User: What surface does this nanobody cover on the cystatin domain-containing protein from Nicotiana attenuata?

Target sequence: MRIARSGTSITGSGMRARLGFDISVHPGASFMASIAQLRSYLKNPKEKQIYTELCNLVIGIFNSQNPKEYEFVEIVKVNASFAAGTWFYFTFQARDTDDAVKIFQALVWDGINGTRKVEFCRLKKFIK

Starting nanobody: EVQLQASGGGLVQAGGSLRLSCAASRSLSDFVVMGWYRQAPGKQRELVASIDSEDETNYPDSVKGRFAISRDNAENTVYLQMNSLKPEDTAVYYCNTLLPNAKRFWGQGTQVTVSS

A model of the two together, with the target as the first chain:
């Protein structure tokens, strides 16, 4: 499985990844029209469990690459682009060992054949 | 299911070296990341080394330059080479793996004791 390192941009994807997390501020962009915010998991526990598993995979990889450990707290937002699998743009909360809650962004591929790839995971600064 | 067998611990004098081994019950290519952690009495478990499927390694500053993680895919074994050991490195050392389904598996610990 290919894994994006914390704080490291993977080839050619940095601007698209940023836009995919924040599609509400870029109306009319053609590639943004293929990315949609998902809300169905709020009423579907099985769907939410799958997204929580993916976020836990992300934070598990992040913790193995960084000295500070984080524990997943909750999903903030899920955007997706559909193909022969799904590109998920997860925004989620995780708590560090000092009990501080931080916001993470991750781009994750979930293929129909069970293949999963975390393209990157990055820590955002505290959001008011 | 994954079984991990850690070995190679022991007593060593400060400044010495030791190599830990972690044998896995299945192919290392099944794992997202493999790592070594340690826990001293009264302290929280901490990461000391990790290696992913692309051979990218990570170390905390406390061991960087002294410890080296590596793997042997043919033997399904991950190694931790520990050099320039200090009494502060005294701990139980654990290996672990992370699978694509976010499950994590731990080996039994192996004791490392560094005497001054």
């Amino acid at each position: 499985m290919r894994i994006a390192r914390s704080g490291t941009s993977i080839t050619g994807s940095g601007m698209r990844a940023r836009l995919g997390f924040d599609i509400s501020v870029h109306p009319g962009a053609s590639f943004m029209a293929s990315i949609a915010q998902l809300r169905s998991y709020l009423k579907n526990p099985k769907e939410k469990q799958i997204y929580t598993e993916l976020c836990n995979l992300v934070i598990g990889i992040f913790n193995s690459q960084n000295p500070k450990e984080y524990e997943f707290v909750e999903i903030v937002k899920v955007n997706a682009s559909f193909a022969a699998g799904t590109w998920f743009y997860f925004t989620f909360q995780a708590r560090d060992t000092d009990d501080a809650v931080k916001i993470f962004q991750a781009l994750v591929w979930d293929g129909i054949n069970g293949t999963r790839k975390v393209e990157f995971c990055r820590l955002k600064k505290f959001i008011k | 299911e994954v079984q991990l067998q850690a070995s190679g611990g022991g007593l060593v004098q400060a400044g010495g070296s030791l190599r830990l081994s972690c044998a896995a019950s299945r192919s290392l290519s099944d794992f997202v990341v493999m790592g070594w952690y340690r826990q001293a009495p009264g302290k929280q478990r901490e990461l000391v080394a990790s290696i992913d499927s692309e051979d990218e390694t990570n170390y905390p500053d406390s061991v960087k330059g002294r410890f080296a993680i590596s793997r042997d895919n043919a033997e399904n074994t991950v190694y931790l080479q520990m050099n320039s050991l200090k009494p502060e490195d005294t701990a139980v050392y654990y290996c672990n793996t992370l699978l694509p389904n976010a499950k994590r598996f731990w080996g039994q610990g192996t004791q490392v004791t560094v005497s001054s």

Reply: The site is mainly one face of a helix, mixing hydrophobic and polar side chains, together with nearby loops, part of a strand and the target's N-terminus. All structures and binding effects described here come from prediction rather than measurement. Residues are numbered sequentially along each chain, not by an antibody scheme.

User: What does N101D/A102G, in the binder's CDR3, do?

Reply: It is predicted to boost binding greatly, and this variant becomes the working design. The starting nanobody has no reliable placement on the target. Now binder D101 lightly contacts target E53 and R116, while binder G102 grazes E53, N56 and L57 on the target helix. Such faint contacts hardly explain the gain. Losing a methyl group may let the loop approach the helix, but this variant cannot separate the two mutations.

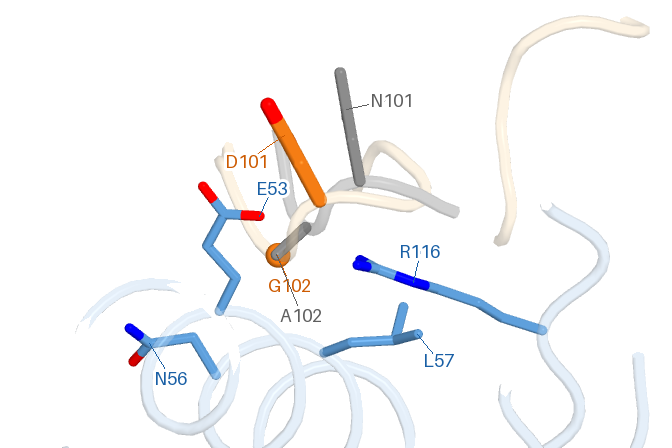
N101D/A102G is shown near target E53, N56, L57 and R116, with old side chains gray, new ones orange and target residues blue. The close-ups each come from a single predicted structure, whose polar contacts are dashed; the text counts only contacts that most of the models share.

User: What about E54Y/E56W/D101K?

Reply: The modelled interaction gets much weaker. In the working design's CDR2, E54 forms a salt bridge with target R2, while E56 has no consistent partner. The variant, which cannot be placed reliably, removes three negative charges and puts a lysine near target R116. A poorer charge match is plausible, though the added bulk could also matter.

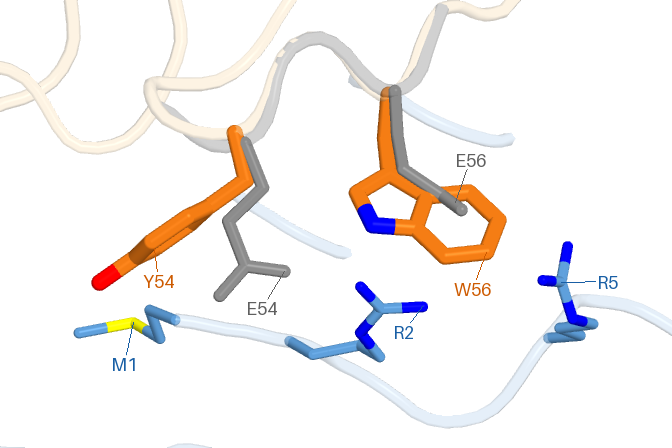
E54Y/E56W is overlaid on the earlier pose beside target M1, R2 and R5.

User: How does S50T/G102S/R104Y fare?

Reply: It is far less likely to bind, by the model. Beforehand, binder S50 in CDR2 rests against target S64 and hydrogen-bonds to its backbone, and binder R104 in CDR3 pairs with target E69. Afterwards, no clear binding arrangement emerges. Tyrosine cannot keep that salt bridge, and the other two mutations add volume near the helix, so any of them could contribute.

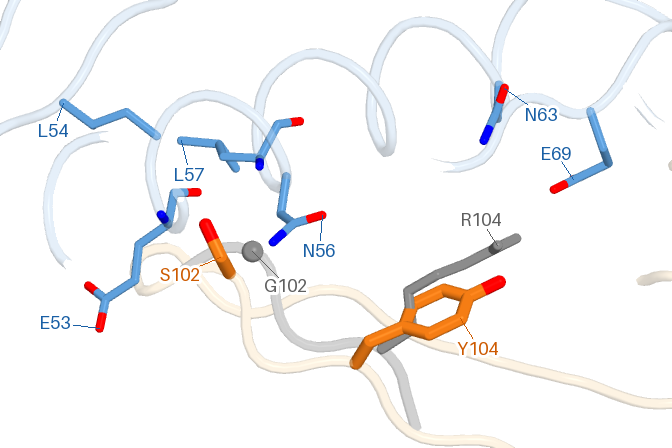
G102S/R104Y is superimposed on the earlier pose with target E53, N56, L57, N63 and E69.

User: And G102A on its own?

Reply: Restoring the alanine is predicted to diminish binding sharply. Glycine's light contacts with the helix give way to an uncertain placement, even with binder D101 retained. This isolates the glycine as important to the working design. It may sit too close to the helix for a methyl group, or adopt a backbone conformation that other residues disfavor.

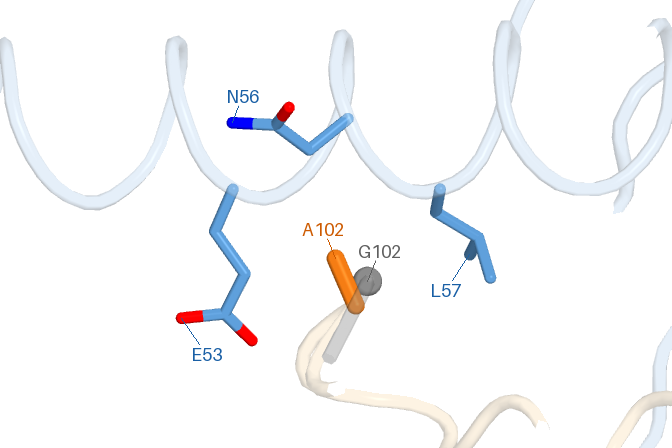
G102A is shown beside target E53, N56 and L57.

User: What happens with E54A?

Reply: Predicted binding falls steeply. Alanine removes the carboxylate that pairs with target R2, and the nanobody no longer has a dependable position. Since alanine adds no bulk, the acidic group probably helps hold this particular working design against the target's N-terminus.

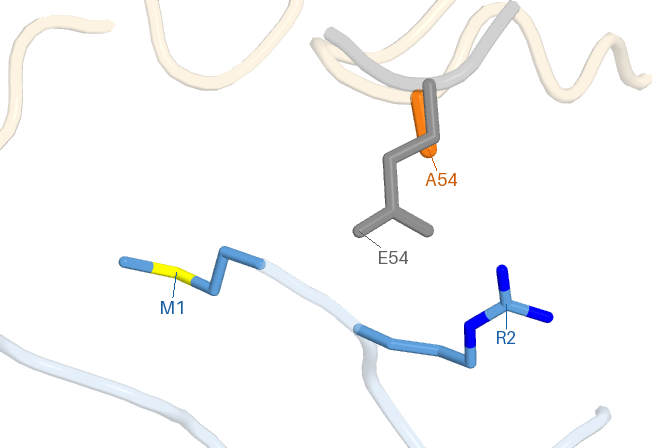
E54A is overlaid on the earlier pose near target M1 and R2.

User: How does G102Y compare?

Reply: The modelled interaction becomes far weaker. Where glycine skims target E53, N56 and L57, tyrosine yields no trustworthy complex. An aromatic ring can bury a leucine's surface, but there seems to be no room to reach target L57 that way from here.

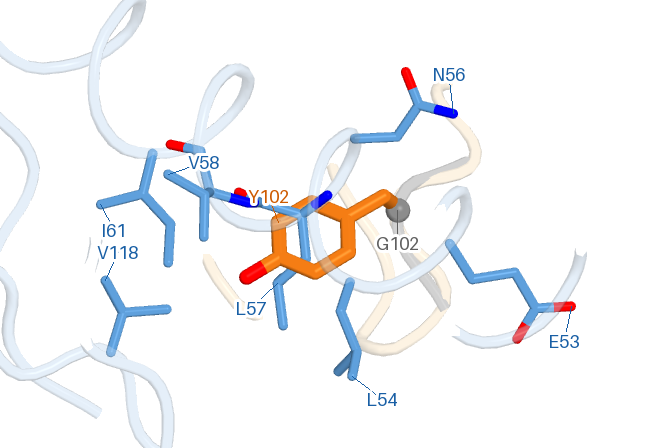
G102Y is laid onto the earlier pose among target E53, N56, L57 and I61.

User: What about tyrosine one position earlier, D101Y?

Reply: That variant is much less likely to bind, by the model, and its orientation is unresolved. Binder D101 only brushes target E53 and R116, so the old contacts do not explain so large a loss. The ring may be too bulky for this part of CDR3.

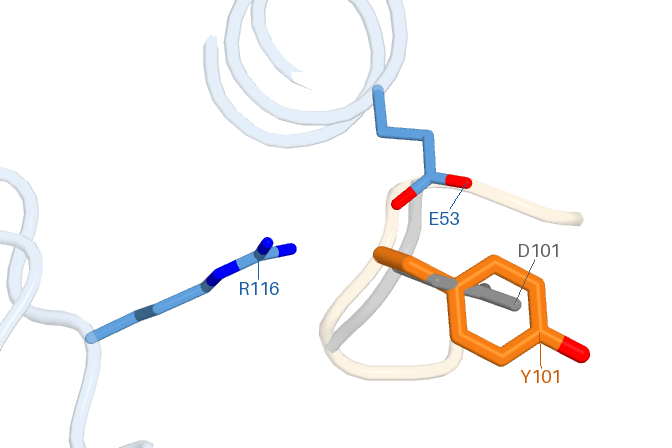
D101Y is superimposed on the earlier pose with target E53 and R116.

User: What does G102Q do?

Reply: It is predicted to diminish binding greatly, leaving no well-defined interface. Glutamine is flexible and could in principle hydrogen-bond to target E53 or N56, which the glycine lies beside. Apparently neither flexibility nor polarity makes up for adding a side chain here.

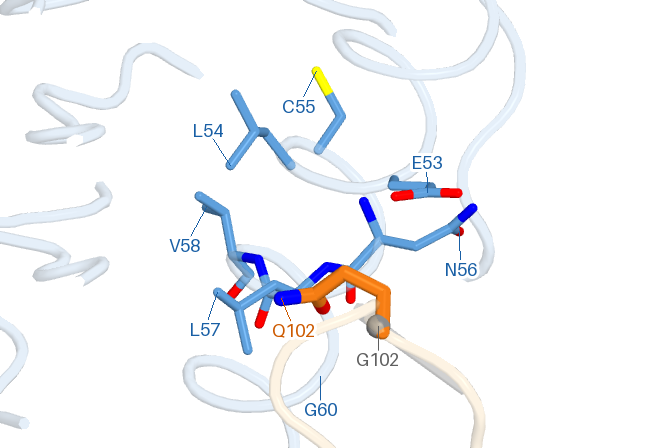
G102Q is overlaid on the earlier pose near target E53, N56, L57 and G60.

User: And E56G/P100A/D101S?

Reply: The modelled interaction gets much weaker. Binder P100 in CDR3 hydrogen-bonds through its backbone to target R116, whereas D101 makes faint contacts and E56 none that persist. The variant has no settled placement. Alanine keeps the backbone carbonyl, so altered loop shape or the loss of two negative charges could be responsible, but the mutations are not separated.

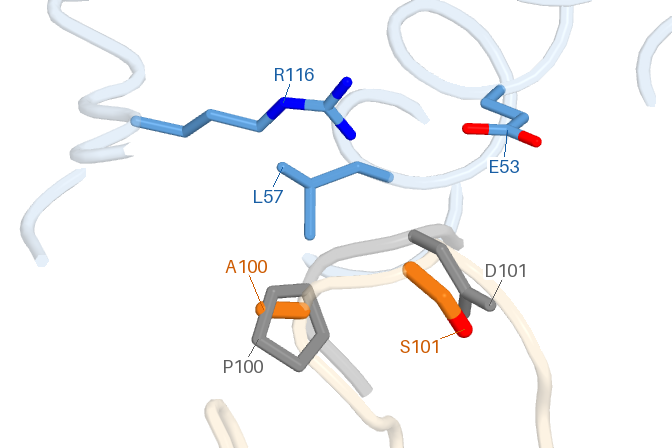
P100A/D101S is laid onto the earlier pose beside target E53, L57 and R116.

User: What is the outcome of E54L/G102W?

Reply: Binding is predicted to drop sharply, with no convincing complex. Leucine cannot form the salt bridge to target R2, and tryptophan puts the largest side chain where glycine meets the helix. Given the single mutations at these positions, either change might be enough.

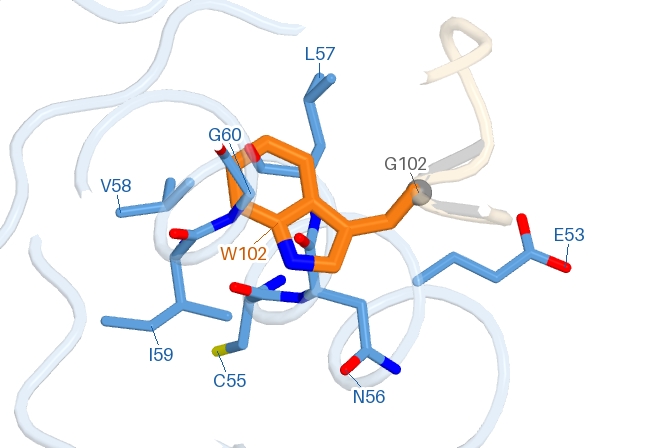
G102W is superimposed on the earlier pose among target E53, N56, L57 and G60.

User: How about V33H/N58Y/L98T?

Reply: By the model, this variant is far less likely to bind. In the working design, V33 in CDR1 leans on target S64, N58 in CDR2 lies against target Q65, and L98 in CDR3 covers target L57, G60 and I61. The variant's contacts cannot be assigned reliably. Threonine would offer that hydrophobic patch less surface, and histidine might crowd the helix, but no single mutation can be blamed.

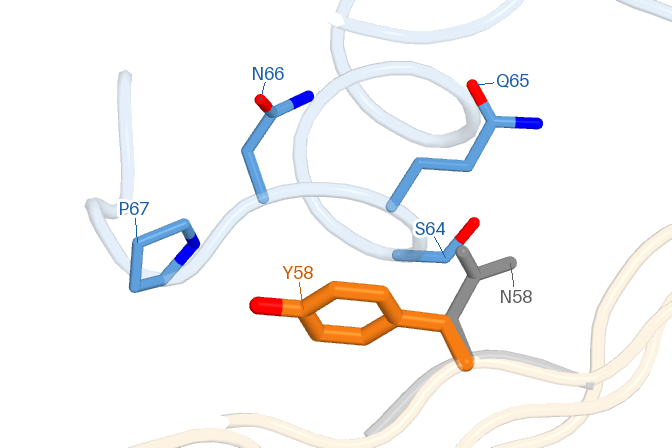
N58Y is overlaid on the earlier pose with target S64, Q65, N66 and P67.

User: What does G102I give?

Reply: A much weaker modelled interaction. Glycine's close approach to the helix is replaced by no definite placement. Isoleucine's hydrophobicity might suit target L57, but its branched side chain takes space and restricts the backbone. With small, polar, aromatic and aliphatic replacements all disfavored, the position seems to need no side chain at all.

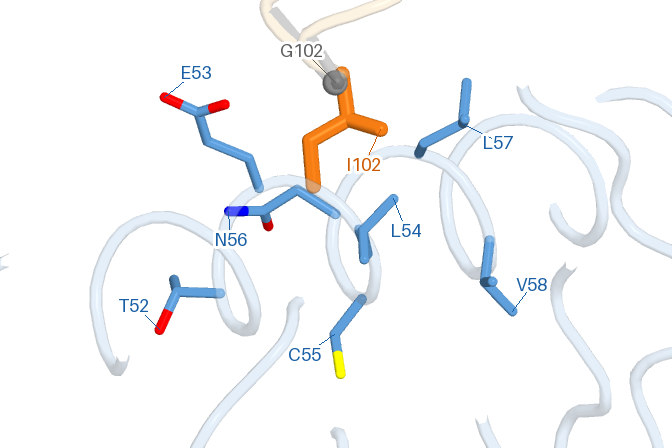
G102I is laid onto the earlier pose near target E53, L54, N56 and L57.

User: And S50Y/E56R/N58M, all in CDR2?

Reply: Together they are predicted to diminish binding greatly. Binder S50 and N58 contact target S64 and Q65 beforehand, and the variant finds no reliable fit. Tyrosine may overfill the serine's space, and arginine could be repelled by the target's basic N-terminal segment, though the individual effects are unknown.

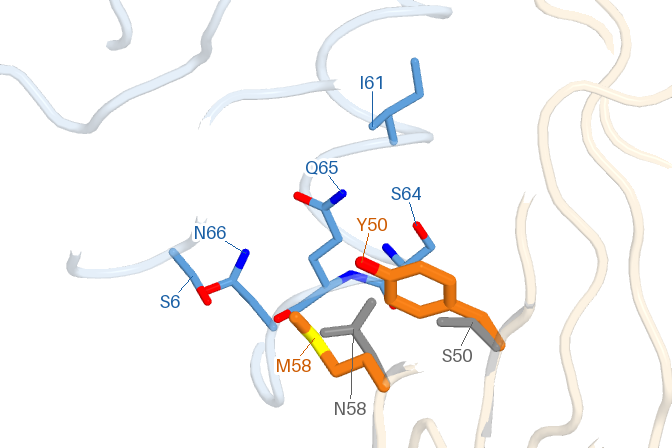
S50Y/N58M is superimposed on the earlier pose beside target I61, S64, Q65 and N66.

User: What does N58Y do alone?

Reply: It is predicted to boost binding, and it joins the working design. The asparagine contacts target Q65, while tyrosine lies against both Q65 and N66, probably giving broader coverage where the helix turns into a loop. This suggests that the loss with V33H/N58Y/L98T involves one or both of the other mutations.

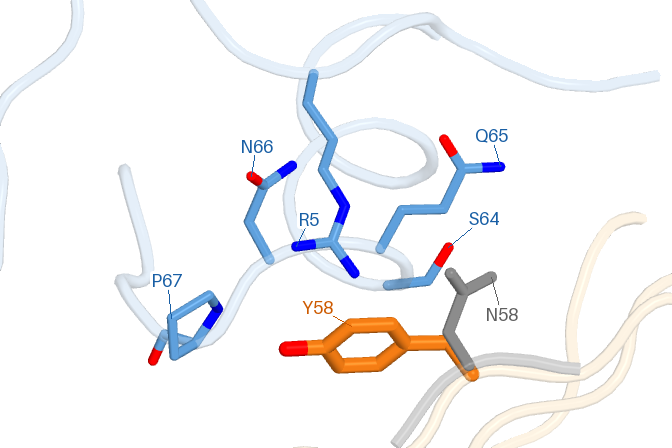
N58Y is shown with target R5, S64, Q65, N66 and P67.

User: How does E54S/R104K compare with that design?

Reply: Predicted binding is essentially unchanged, and neither mutation is carried forward. With Y58 present, binder E54 only grazes target M1 instead of pairing with R2, and serine makes no lasting contact. That may explain why the glutamate now appears replaceable. Binder R104's salt bridge with target E69 fades to a slight contact with lysine, so that bridge seems dispensable in this variant too.

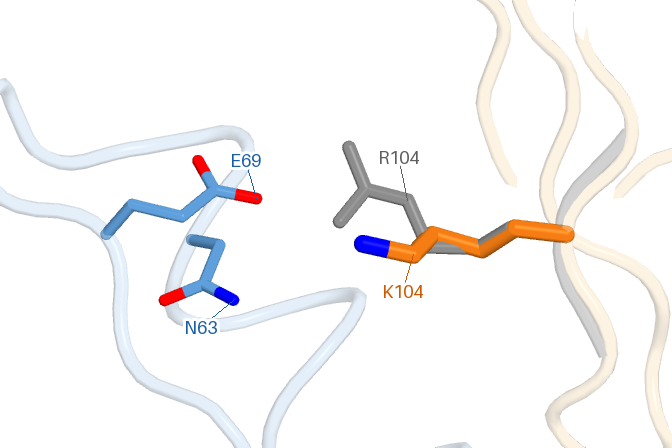
R104K is shown near target N63 and E69.

User: What about Y58P?

Reply: The modelled interaction gets weaker, so tyrosine stays. Its packing against target Q65 and N66 gives way to glancing contacts with S64 and Q65. Proline has less reach and lacks a backbone amide hydrogen, so it may both lose surface and disturb the local structure.

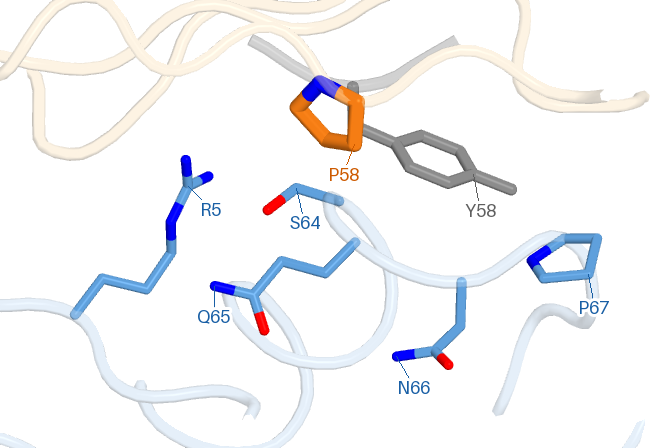
Y58P is shown beside target S64, Q65, N66 and P67.

User: What happens with S53N/P100N/D101N?

Reply: The modelled interaction gets stronger, and all three mutations enter the working design. Binder S53 in CDR2 has no regular partner, but N53 hydrogen-bonds to the backbone of target M1. Binder N100 keeps proline's backbone hydrogen bond to target R116. Position 101 returns to asparagine, trading aspartate's packing against target E53 for light contacts with E53 and R116. The new hydrogen bond could help, as could removing a negative charge beside a glutamate, but neither effect is isolated.

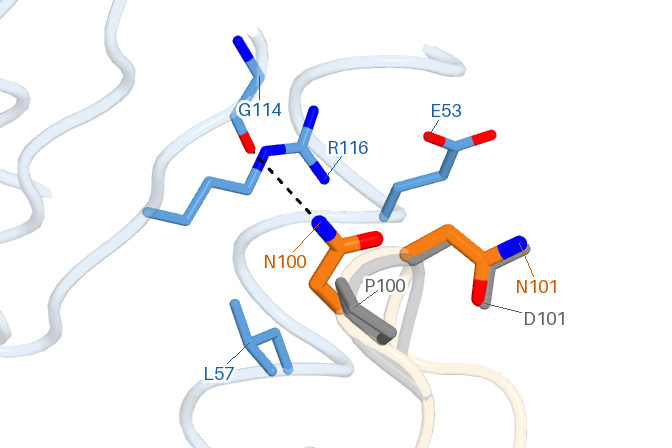
P100N/D101N is shown with target E53, L57, G114 and R116.

User: And S50V/D52R/N100P?

Reply: It is far less likely to bind, by the model, so the working design stands. Binder S50 and D52, both in CDR2, nestle against target S64 and M1 respectively and hydrogen-bond to their backbones. The variant cannot be positioned with confidence. Valine lacks the hydroxyl, and arginine adds length and reverses the charge. These seem likelier causes than proline, which supports the backbone bond to target R116 in earlier designs.

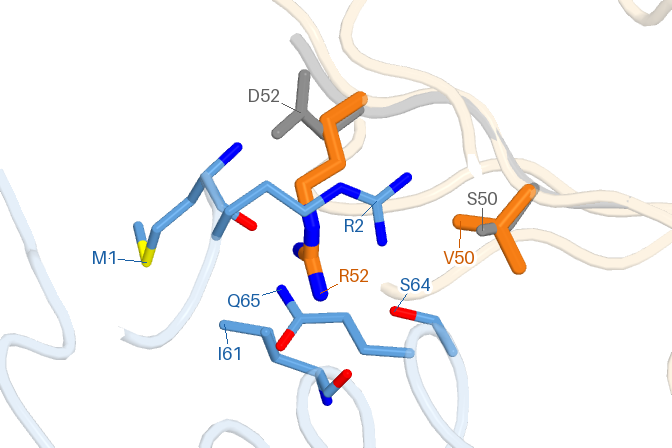
S50V/D52R is overlaid on the earlier pose near target M1, R2, I61, S64 and Q65.

User: Which design is best overall?

Reply: The one carrying S53N/N58Y/P100N/A102G relative to the start. It has a confidently modelled interface and is predicted to bind far better than the starting nanobody.

Final sequence: EVQLQASGGGLVQAGGSLRLSCAASRSLSDFVVMGWYRQAPGKQRELVASIDNEDETYYPDSVKGRFAISRDNAENTVYLQMNSLKPEDTAVYYCNTLLNNGKRFWGQGTQVTVSS

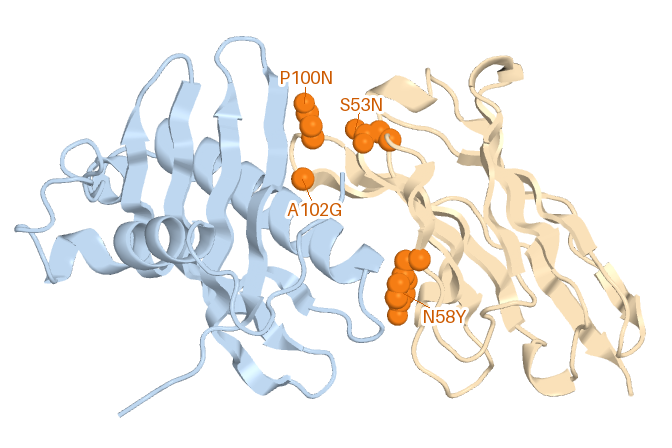
The whole final complex shows the target in pale blue and the binder in pale orange, with side chains that differ from the start as orange spheres.

User: What does this target want from a binder?

Reply: The predictions favor a close fit along the helix. Hydrophobic binder L98 covers target L57, G60 and I61, with binder V32 against target M1, L57 and I61. Binder V33, L47 and S50 surround target S64, the small serine bonding to its backbone. The clearest preferences, backed by single mutations, are glycine at binder position 102 and tyrosine at 58, over target Q65 and N66.

Around this core, the favored design uses polar residues, whose individual contributions are less certain. Binder D52 and N53 hydrogen-bond to the backbone of target M1, and the backbone of binder N100 bonds to target R116. Binder E56 meets target R2, framework Q44 meets target T97, and binder R104 pairs with target E69, although lysine is tolerated there alongside E54S.

The predictions argue against any side chain at binder position 102, a bulky ring at 101, proline at 58, and removing E54 while it pairs with target R2. More tentatively, since the evidence comes from combined mutations, they favor leaving binder V33, S50, D52 and L98 as they are.